# Fitting an antibody to a loop-rich site on alkylmercury lyase

How do you grip a surface made mostly of loops, where greasy side chains sit among charges and exposed backbone? A binder has to cover the nonpolar parts while compensating any polar group it takes out of water. That is the problem this site on an Actinomycetes alkylmercury lyase poses for an antibody Fv.

Target: MRIEILTIDGCPNGSAAERAVRHALSELGLETEPAVRVIRTPAEAAATAFAGSPTVLVDGVDAVPGSAPIQDLACRVYRTADGPSGHPSAEMLVPALRAALGS

Starting Fv: VH: QVQLQQSGPRLVRPSQTLSLTCAISGDSVSSEGISWSWIRQSPSRGLEWLGRTSYDSRWKNEYAVSVKSRITVNPDTSRNQFTLQLNSVTPEDTALYYCARTDDDKAGDVLDYWGQGTLVTVSS VL: QSALTQPASVSGSPGQSITISCTGTSSDIGFSGTVTWYQQHPDKAPKVLLYYVSYRASGVSSRFSGSKSGNTASLTISGLQAEDQADYHCSSFAYGEGLVFGGGTKLTVL

Here is the predicted structure of the unmutated complex.
């Protein structure tokens, strides 16, 4: 299982996304180390499933479905159970992590 | 409850270094997921974010482009405070200076607690 | 020069509604997708009213509401009261520059 956190400089939520990922992994008893990857150009964004900063990928696939990939360097807003946020919640990440374990 | 208490000189001569301190109670300067900022306010420029320090496995600093060459923000965990140093000041650095906190896990662009403000005059 | 454009002043009478605009560009509001509003009374530090465009901070009256269309955000104060007389500031994140503010709007309650 590979977990990537795609960020851009200037969006403030990369570290919060990393903490949410680590919390979700801990809840599942997993010791996987997430990799933070800084996207610096539209070409780099287009080469991934980047959908705004931060994007969490599990085995190259966006862990939070419903957003299309984008080439623009932009921040992403998530709708969580607790309202709007600049990062996914741990609860939003658990389904994708569980699906990756079942493969 | 979080409180931010500022201290420092109110008059600084041109070309000298402006130094201000923000003491924290009800939280820790090294709390993970928290950022500590300096902001200034003047009649001609309004509010202007200067920079911040945060701890997430290591210390990170971010500075506004306009002051990046002259600014340092330093945490001090032993005194639970953080400082602003702004080098080579001119009269255009005259402003009301604030320190402020962000809970990055809640809203990374929101300054939720502010210090009382320190009016710094740069004059000969 | 402020990065975000606000009117310098607005006025209204008690009980009326007023709206304060905050106009940015594709490199700030359009980039971040978010706007924060602060209220500042004389000789006081700013206080958060709204964040993420429309989400009220704890303890903030429902008389304060926010919206965004394109790169322009709006703060609306309904049922205007004397204590609403203050300066109002918007902020966002700008690509390559960090946190940026509007020039501020002085609200006068007549």
């Amino acid at each position: 299982m590979r977990i990537e956190i795609l960020t851009i400089d200037g969006c403030p939520n990369g570290s919060a996304a990393e903490r949410a990922v680590r919390h979700a992994l801990s809840e599942l008893g997993l010791e996987t180390e997430p990799a933070v990857r800084v996207i610096r150009t539209p070409a780099e964004a287009a080469a991934t499933a980047f959908a705004g900063s931060p994007t969490v990928l599990v085995d190259g696939v966006d862990a939070v479905p419903g957003s299309a990939p984008i080439q623009d360097l932009a921040c992403r807003v998530y709708r969580t159970a607790d309202g709007p946020s600049g990062h996914p919640s741990a609860e939003m990440l658990v389904p994708a992590l569980r699906a990756a374990l079942g493969s | 409850q979080v409180q931010l208490q500022q201290s420092g000189p109110r008059l600084v001569r041109p070309s000298q270094t402006l130094s201000l301190t923000c003491a924290i109670s009800g939280d820790s300067v090294s709390s993970e997921g928290i950022s500590w900022s300096w902001i200034r306010q003047s009649p001609s420029r309004g509010l202007e974010w200067l920079g911040r320090t945060s701890y997430d496995s290591r210390w990170k600093n971010e500075y506004a482009v306009s002051v990046k060459s002259r600014i340092t923000v330093n945490p001090d965990t032993s005194r639970n405070q953080f400082t602003l140093q702004l080098n080579s000041v001119t009269p255009e650095d005259t402003a009301l200076y604030y320190c402020a906190r962000t809970d990055d896990d809640k809203a990374g662009d929101v300054l939720d607690y502010w210090g009382q403000g320190t009016l710094v005059t740069v004059s000969s | 020069q402020s990065a975000l454009t606000q009117p310098a002043s607005v006025s209204g009478s008690p009980g009326q509604s007023i709206t304060i605009s905050c106009t940015g560009t594709s490199s700030d509001i359009g980039f971040s997708g978010t706007v924060t509003w602060y209220q500042q009374h004389p000789d006081k530090a700013p206080k958060v009213l709204l964040y993420y465009v429309s989400y009220r901070a704890s303890g903030v009256s429902s008389r304060f509401s926010g919206s965004k269309s394109g790169n322009t955000a709006s703060l609306t104060i309904s049922g205007l009261q004397a204590e609403d007389q203050a300066d109002y500031h918007c902020s966002s994140f700008a690509y390559g520059e960090g946190l940026v503010f509007g020039g501020g709007t002085k609200l006068t309650v007549l």

All structures and binding outcomes here are computed predictions, not measurements. Numbering runs sequentially along each chain, without an antibody scheme. Each design is built from and compared with the baseline, meaning the best design so far.

## 1. Heavy-chain G33S and light-chain Y95F

Against the target, the G33S/Y95F form is predicted to perform on a par with the baseline. Heavy-chain position 33 only grazes target R19 either way. Light-chain F95 still brushes target D9 but loses a faint contact with L73, while light-chain F93 picks up target G10. Neither change is kept.

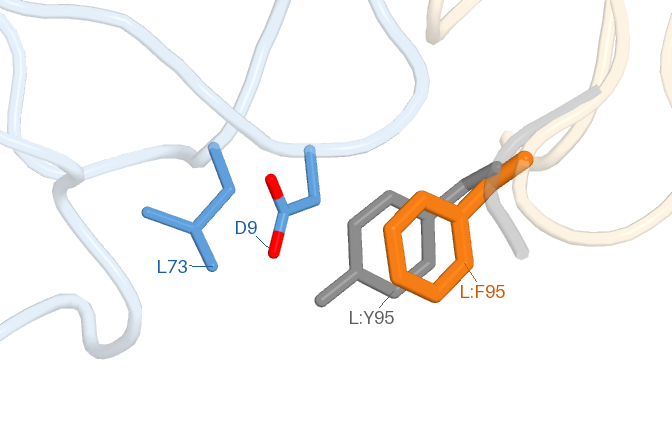
Light-chain Y95F near target D9 and L73, with the old side chain gray, the new one orange and target residues blue. Only one of the repeated predictions is pictured each time, with dashes for its possible hydrogen bonds; the discussion ignores those that don't recur across predictions.

## 2. Heavy-chain D56E and light-chain F31L

Once D56E and F31L are introduced, the Fv is expected to become a weaker binder. Heavy-chain D56 normally salt-bridges target R19 and hydrogen-bonds to S15, despite the nearby negative E18. Light-chain F31, in CDR-L1, lies against target I8, G10, C11, L73, A74 and C75. The variant has no reliable pose, and the blame cannot be divided.

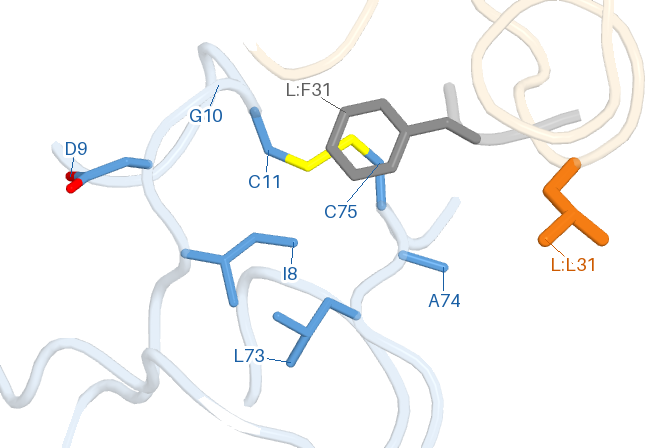
Light-chain F31L laid onto the earlier pose, beside target I8, C11, L73 and C75.

## 3. Light-chain F31V

The F31V variant's predicted affinity sinks below the baseline. This isolates the phenylalanine, which also makes a backbone-to-backbone hydrogen bond with target C75. The variant's placement is uncertain, but a short, branched valine presumably cannot cover the patch that a flat ring spans.

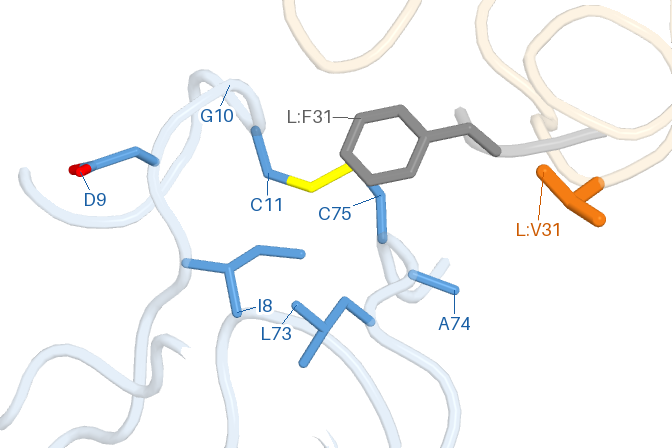
Light-chain F31V laid onto the earlier pose, beside target I8, C11, L73 and C75.

## 4. Heavy-chain D105N and light-chain F31W

Put simply, D105N with F31W makes the modelled binder stick far less tightly. Heavy-chain D105, in CDR-H3, salt-bridges target R19, and asparagine lacks the necessary charge. Tryptophan keeps light-chain position 31 aromatic but may be too bulky. With no dependable pose, either could be responsible.

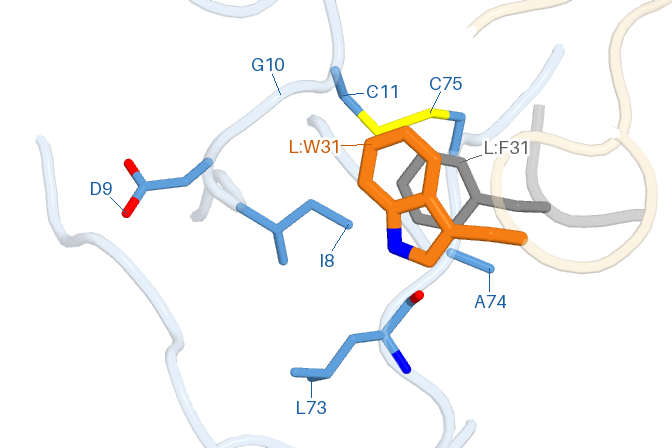
Light-chain F31W with target I8, C11, L73 and C75.

## 5. Light-chain S32L and F93Y

Together, S32L and F93Y greatly weaken predicted binding. In the baseline, light-chain S32 skims target C75 and V77, and light-chain F93 rests on target P12. Both replacements add bulk, so crowding is plausible, though no trustworthy complex emerges to confirm it.

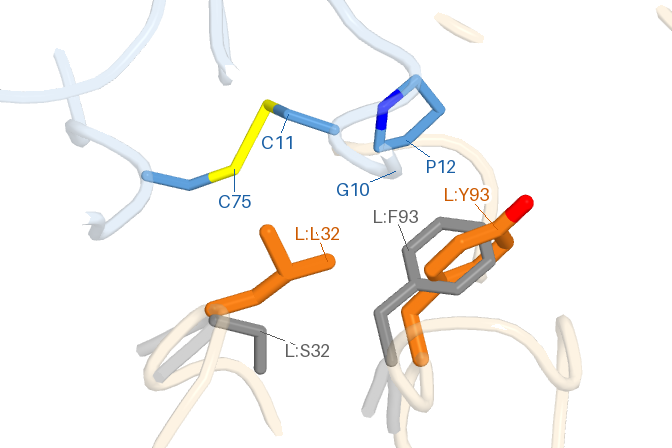
Light-chain S32L and F93Y with target G10, C11, P12 and C75.

## 6. Heavy-chain G108L and light-chain S32I

Relative to the baseline, G108L with S32I is predicted to be detrimental to binding. Heavy-chain G108 lies just within reach of target P12 and N13. Again small residues give way to branched hydrophobic ones, and the pose becomes uncertain. A faint contact need not mean there is room to fill.

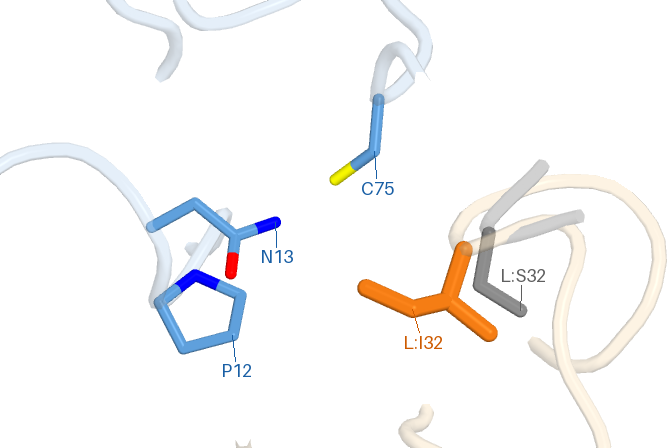
Light-chain S32I with target P12, N13 and C75.

## 7. Heavy-chain A107N

The A107N form is predicted to perform far better than the baseline. Yet neither alanine nor asparagine at this CDR-H3 position holds a steady target contact. Elsewhere, light-chain Y95 settles against target I8 and light-chain G96 gains a backbone-to-backbone hydrogen bond with target D9, while heavy-chain D56 loses its bond to target S15. The effect looks indirect, perhaps through loop shape. A107N is carried forward.

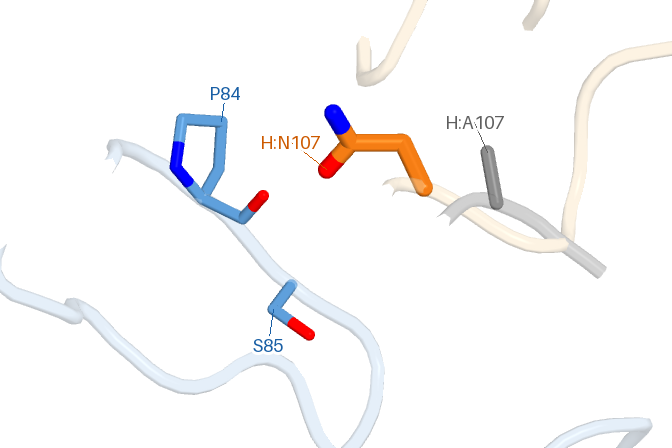
Heavy-chain A107N with target P84 and S85.

## 8. Light-chain T34Y

Once T34Y is introduced, the modelled Fv becomes neither a tighter nor a weaker binder. The CDR-L1 threonine hardly reaches target V77. Tyrosine covers target P12, C75, R76 and V77, and hydrogen-bonds to N13 and the R76 backbone. However, light-chain F31 loses its backbone bond to target C75, which may offset the gains. The baseline stays as it is.

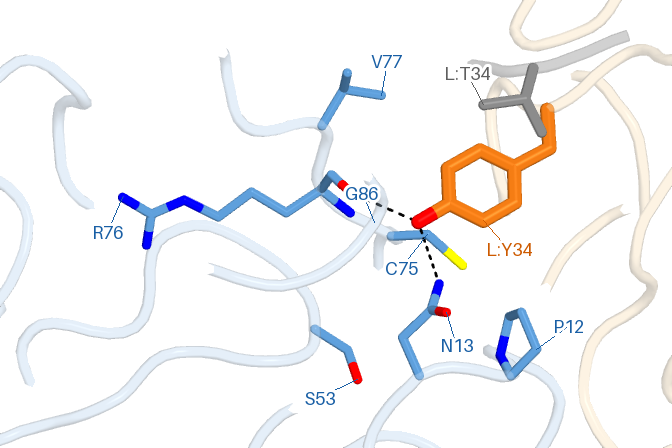
Light-chain T34Y with target P12, N13, C75, R76 and V77.

## 9. Heavy-chain D105G and light-chain Y52I

The D105G/Y52I variant's computed affinity falls far below the baseline. Glycine removes a carboxylate that pairs with target R19. Isoleucine removes the CDR-L2 ring that lies across target V77, P84 and S85 and hydrogen-bonds to the G86 backbone. No convincing pose remains, and either loss could matter.

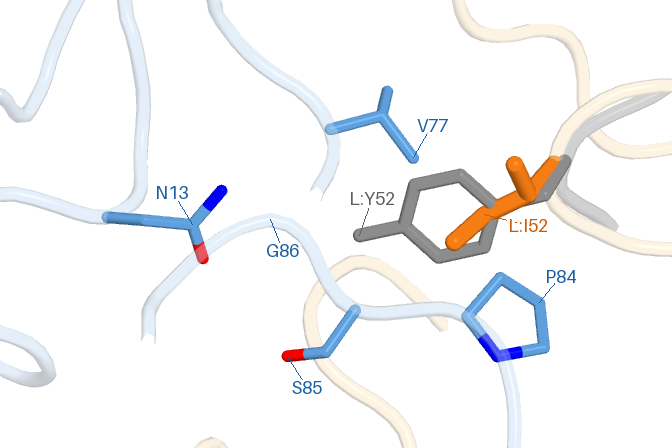
Light-chain Y52I with target V77, P84, S85 and G86.

## 10. Heavy-chain D105E and light-chain G96K

Put simply, D105E with G96K is expected to leave the binder sticking about as before. Heavy-chain E105 retains the salt bridge to target R19 but loses the backbone hydrogen bond to H87, and heavy-chain D104 now also pairs with that arginine. Light-chain K96 keeps its backbone bond to target D9 and adds packing there. The baseline is unchanged.

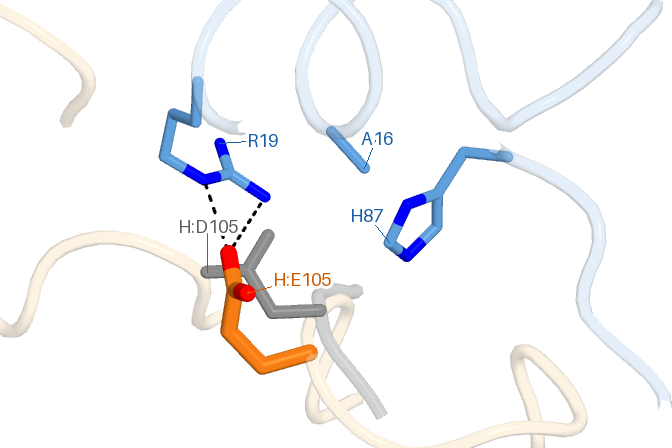
Heavy-chain D105E with target A16, R19 and H87.

## 11. Heavy-chain R52N and light-chain G98A

R52N with G98A weakens predicted binding. The original residues only brush target P12 and G10, respectively, and their replacements make no steady contact. Heavy-chain D56 regains its bond to target S15, but light-chain Y95 loses its packing on target L73 and light-chain G96 its bond to target D9. The cost may therefore come from disturbing CDR-L3.

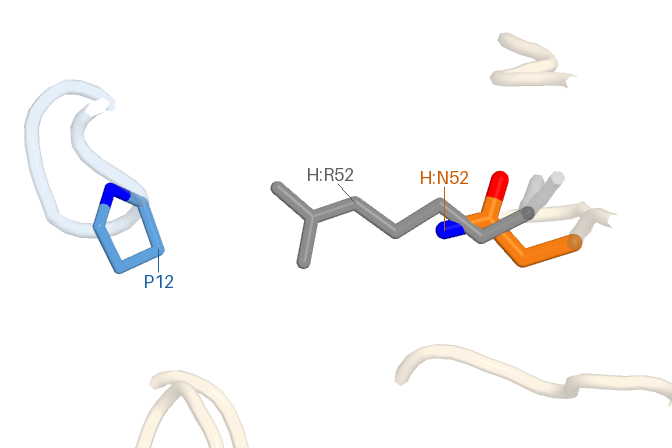
Heavy-chain R52N with target P12.

## 12. Light-chain Y52L and F93W

Y52L with F93W is predicted to be highly detrimental to binding. Leucine takes away the flat ring against target V77, P84 and S85, while tryptophan enlarges the one against P12. Aromatic faces stack well on proline, so both changes may spoil a good fit, although the variant cannot be placed reliably.

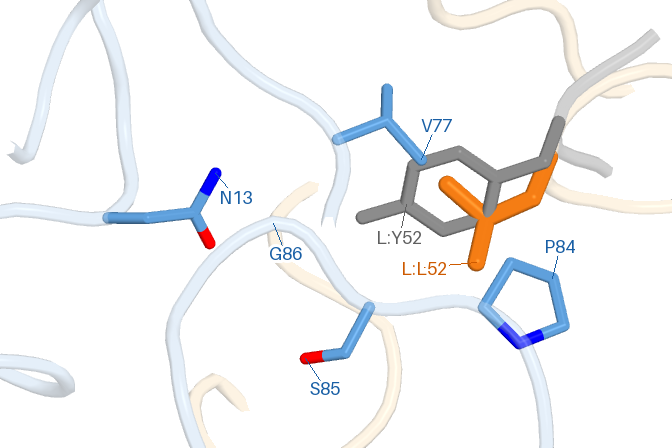
Light-chain Y52L with target V77, P84, S85 and G86.

## 13. Light-chain F31Y and F93W

Against the target, the F31Y/F93W form is computed to perform far worse than the baseline. One change adds a hydroxyl at the largely nonpolar patch around target I8 and L73, and the other adds bulk at P12. The new contacts are uncertain, but simply keeping both positions aromatic is not enough.

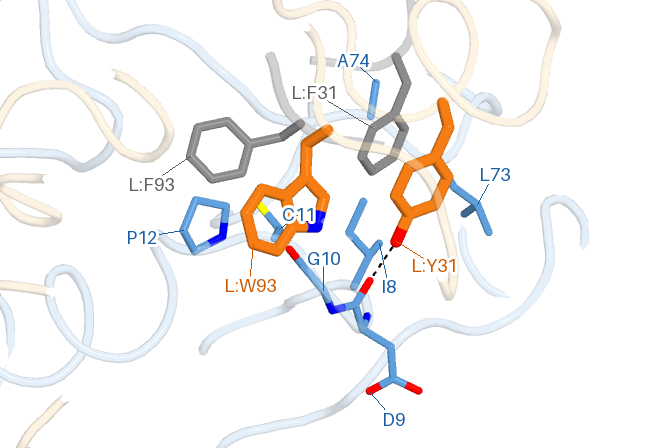
Light-chain F31Y and F93W with target I8, C11, P12 and L73.

## 14. Light-chain T34Y and G96K

Once T34Y and G96K are combined, the Fv is predicted to become a tighter binder. Light-chain Y34 repeats the packing and hydrogen bonds of design 8, again at the cost of the bond between light-chain F31 and target C75. Light-chain K96 keeps glycine's backbone bond to target D9 and also lies against it, with no salt bridge seen.

Only the lysine separates this from design 8, so it appears to help alongside the tyrosine; it is untested alone. Both changes join the baseline.

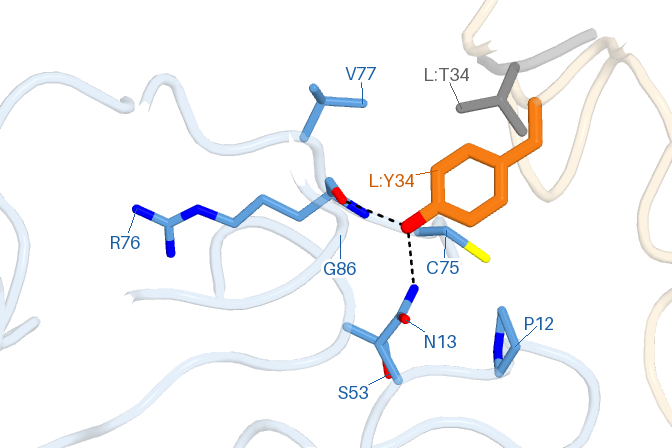
Light-chain T34Y with target P12, N13, C75, R76 and V77.

## 15. Light-chain F31I and Y95L

The F31I/Y95L variant's predicted affinity drops far below the baseline. Both original rings press on target I8 and L73, and no secure pose survives their replacement. Isoleucine and leucine are hydrophobic too, which suggests that this patch also needs the right shape.

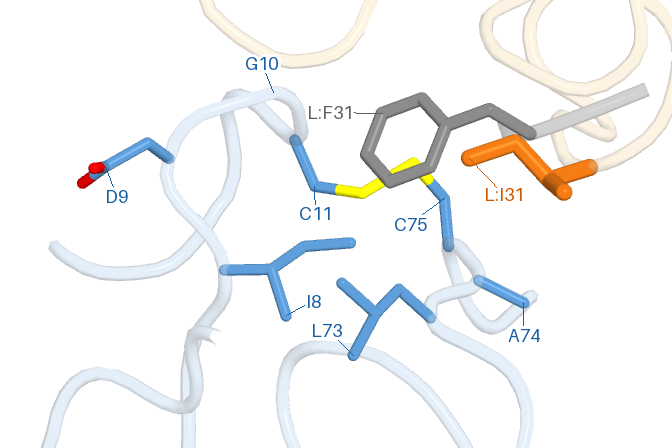
Light-chain F31I with target I8, C11, L73 and C75.

## 16. Heavy-chain G108W and light-chain F31I

In short, G108W with F31I makes the modelled binder stick much less tightly. The light chain again loses its ring at position 31, while the heavy chain gains a very large side chain beside target P12 and N13. Lost packing and crowding are both possible, and the pose is too uncertain to tell.

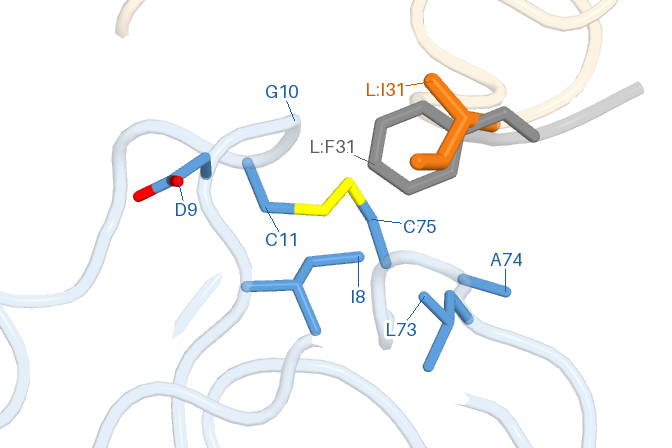
Light-chain F31I with target I8, C11, L73 and C75.

## 17. Heavy-chain D104T and D105S

D104T with D105S sharply weakens predicted binding. Heavy-chain T104 hydrogen-bonds to target R19 and, through backbone, to H87, both of which the aspartate only grazes. But heavy-chain S105 gives up the packing and salt bridge with R19 and the bond to H87, and heavy-chain D56 sits close to the like-charged target E18. Neutral hydrogen bonds seem a poor substitute for the lost charge.

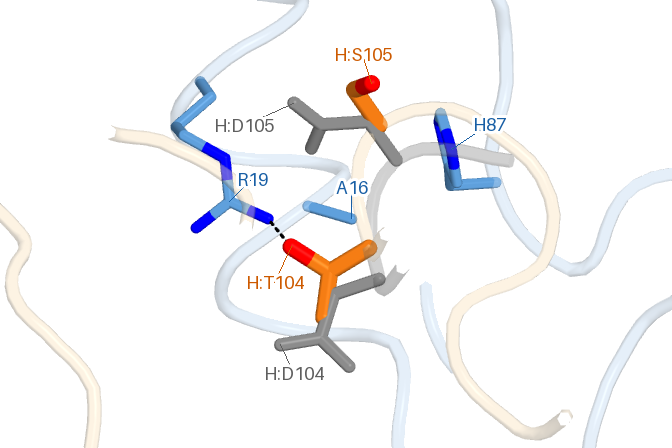
Heavy-chain D104T and D105S with target A16, R19 and H87.

## 18. Heavy-chain D104Q and light-chain Y52F

Relative to the baseline, D104Q with Y52F is predicted to be beneficial for binding. Heavy-chain Q104 turns a glancing contact with target R19 into a hydrogen bond, this time with the heavy-chain D105 salt bridge intact. Light-chain F52 loses the bond to the target G86 backbone but stays against V77, P84 and S85. Heavy-chain D109 also gains packing on target P12. Both changes are kept, and neither can claim sole credit.

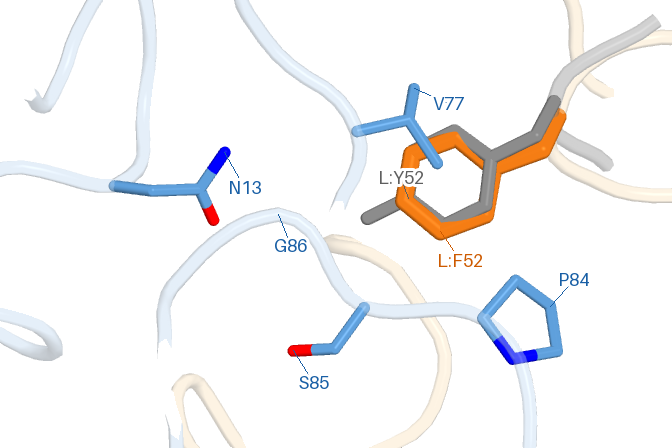
Light-chain Y52F with target V77, P84, S85 and G86.

## What this target wants from a binder

Design 18 is the best overall, with a confidently modelled interface and far better predicted binding than the start. It carries heavy-chain D104Q and A107N, plus light-chain T34Y, Y52F and G96K.

Final Fv: VH: QVQLQQSGPRLVRPSQTLSLTCAISGDSVSSEGISWSWIRQSPSRGLEWLGRTSYDSRWKNEYAVSVKSRITVNPDTSRNQFTLQLNSVTPEDTALYYCARTDQDKNGDVLDYWGQGTLVTVSS VL: QSALTQPASVSGSPGQSITISCTGTSSDIGFSGYVTWYQQHPDKAPKVLLYFVSYRASGVSSRFSGSKSGNTASLTISGLQAEDQADYHCSSFAYKEGLVFGGGTKLTVL

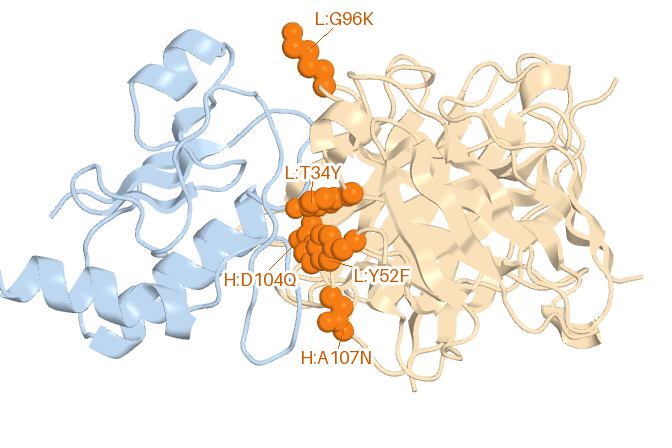
The final complex, with the target pale blue, the binder pale orange and side chains that differ from the start as orange spheres.

On the light chain, the predictions favor well-fitted aromatic rings. F31 covers the target patch around I8, C11 and L73, with light-chain Y95 alongside. Light-chain F93 and Y34 meet target P12, and light-chain F52 and Y55 meet target P84. At position 52 the hydroxyl appears dispensable, at least with heavy-chain Q104 present. Light-chain Y34 is favored in combination with K96, which contacts target D9.

On the heavy chain, they favor acids and polar partners around target R19: salt bridges from D56 and D105, and a hydrogen bond from Q104. They also favor asparagine at heavy-chain 107, although it makes no steady contact.

The predictions argue against replacing light-chain F31, since every design that does so fares worse. The other warnings come from paired changes and are less certain: avoid removing the charge at heavy-chain 105, making light-chain 52 aliphatic, enlarging light-chain F93, or putting bulky hydrophobic side chains at light-chain S32 and heavy-chain G108.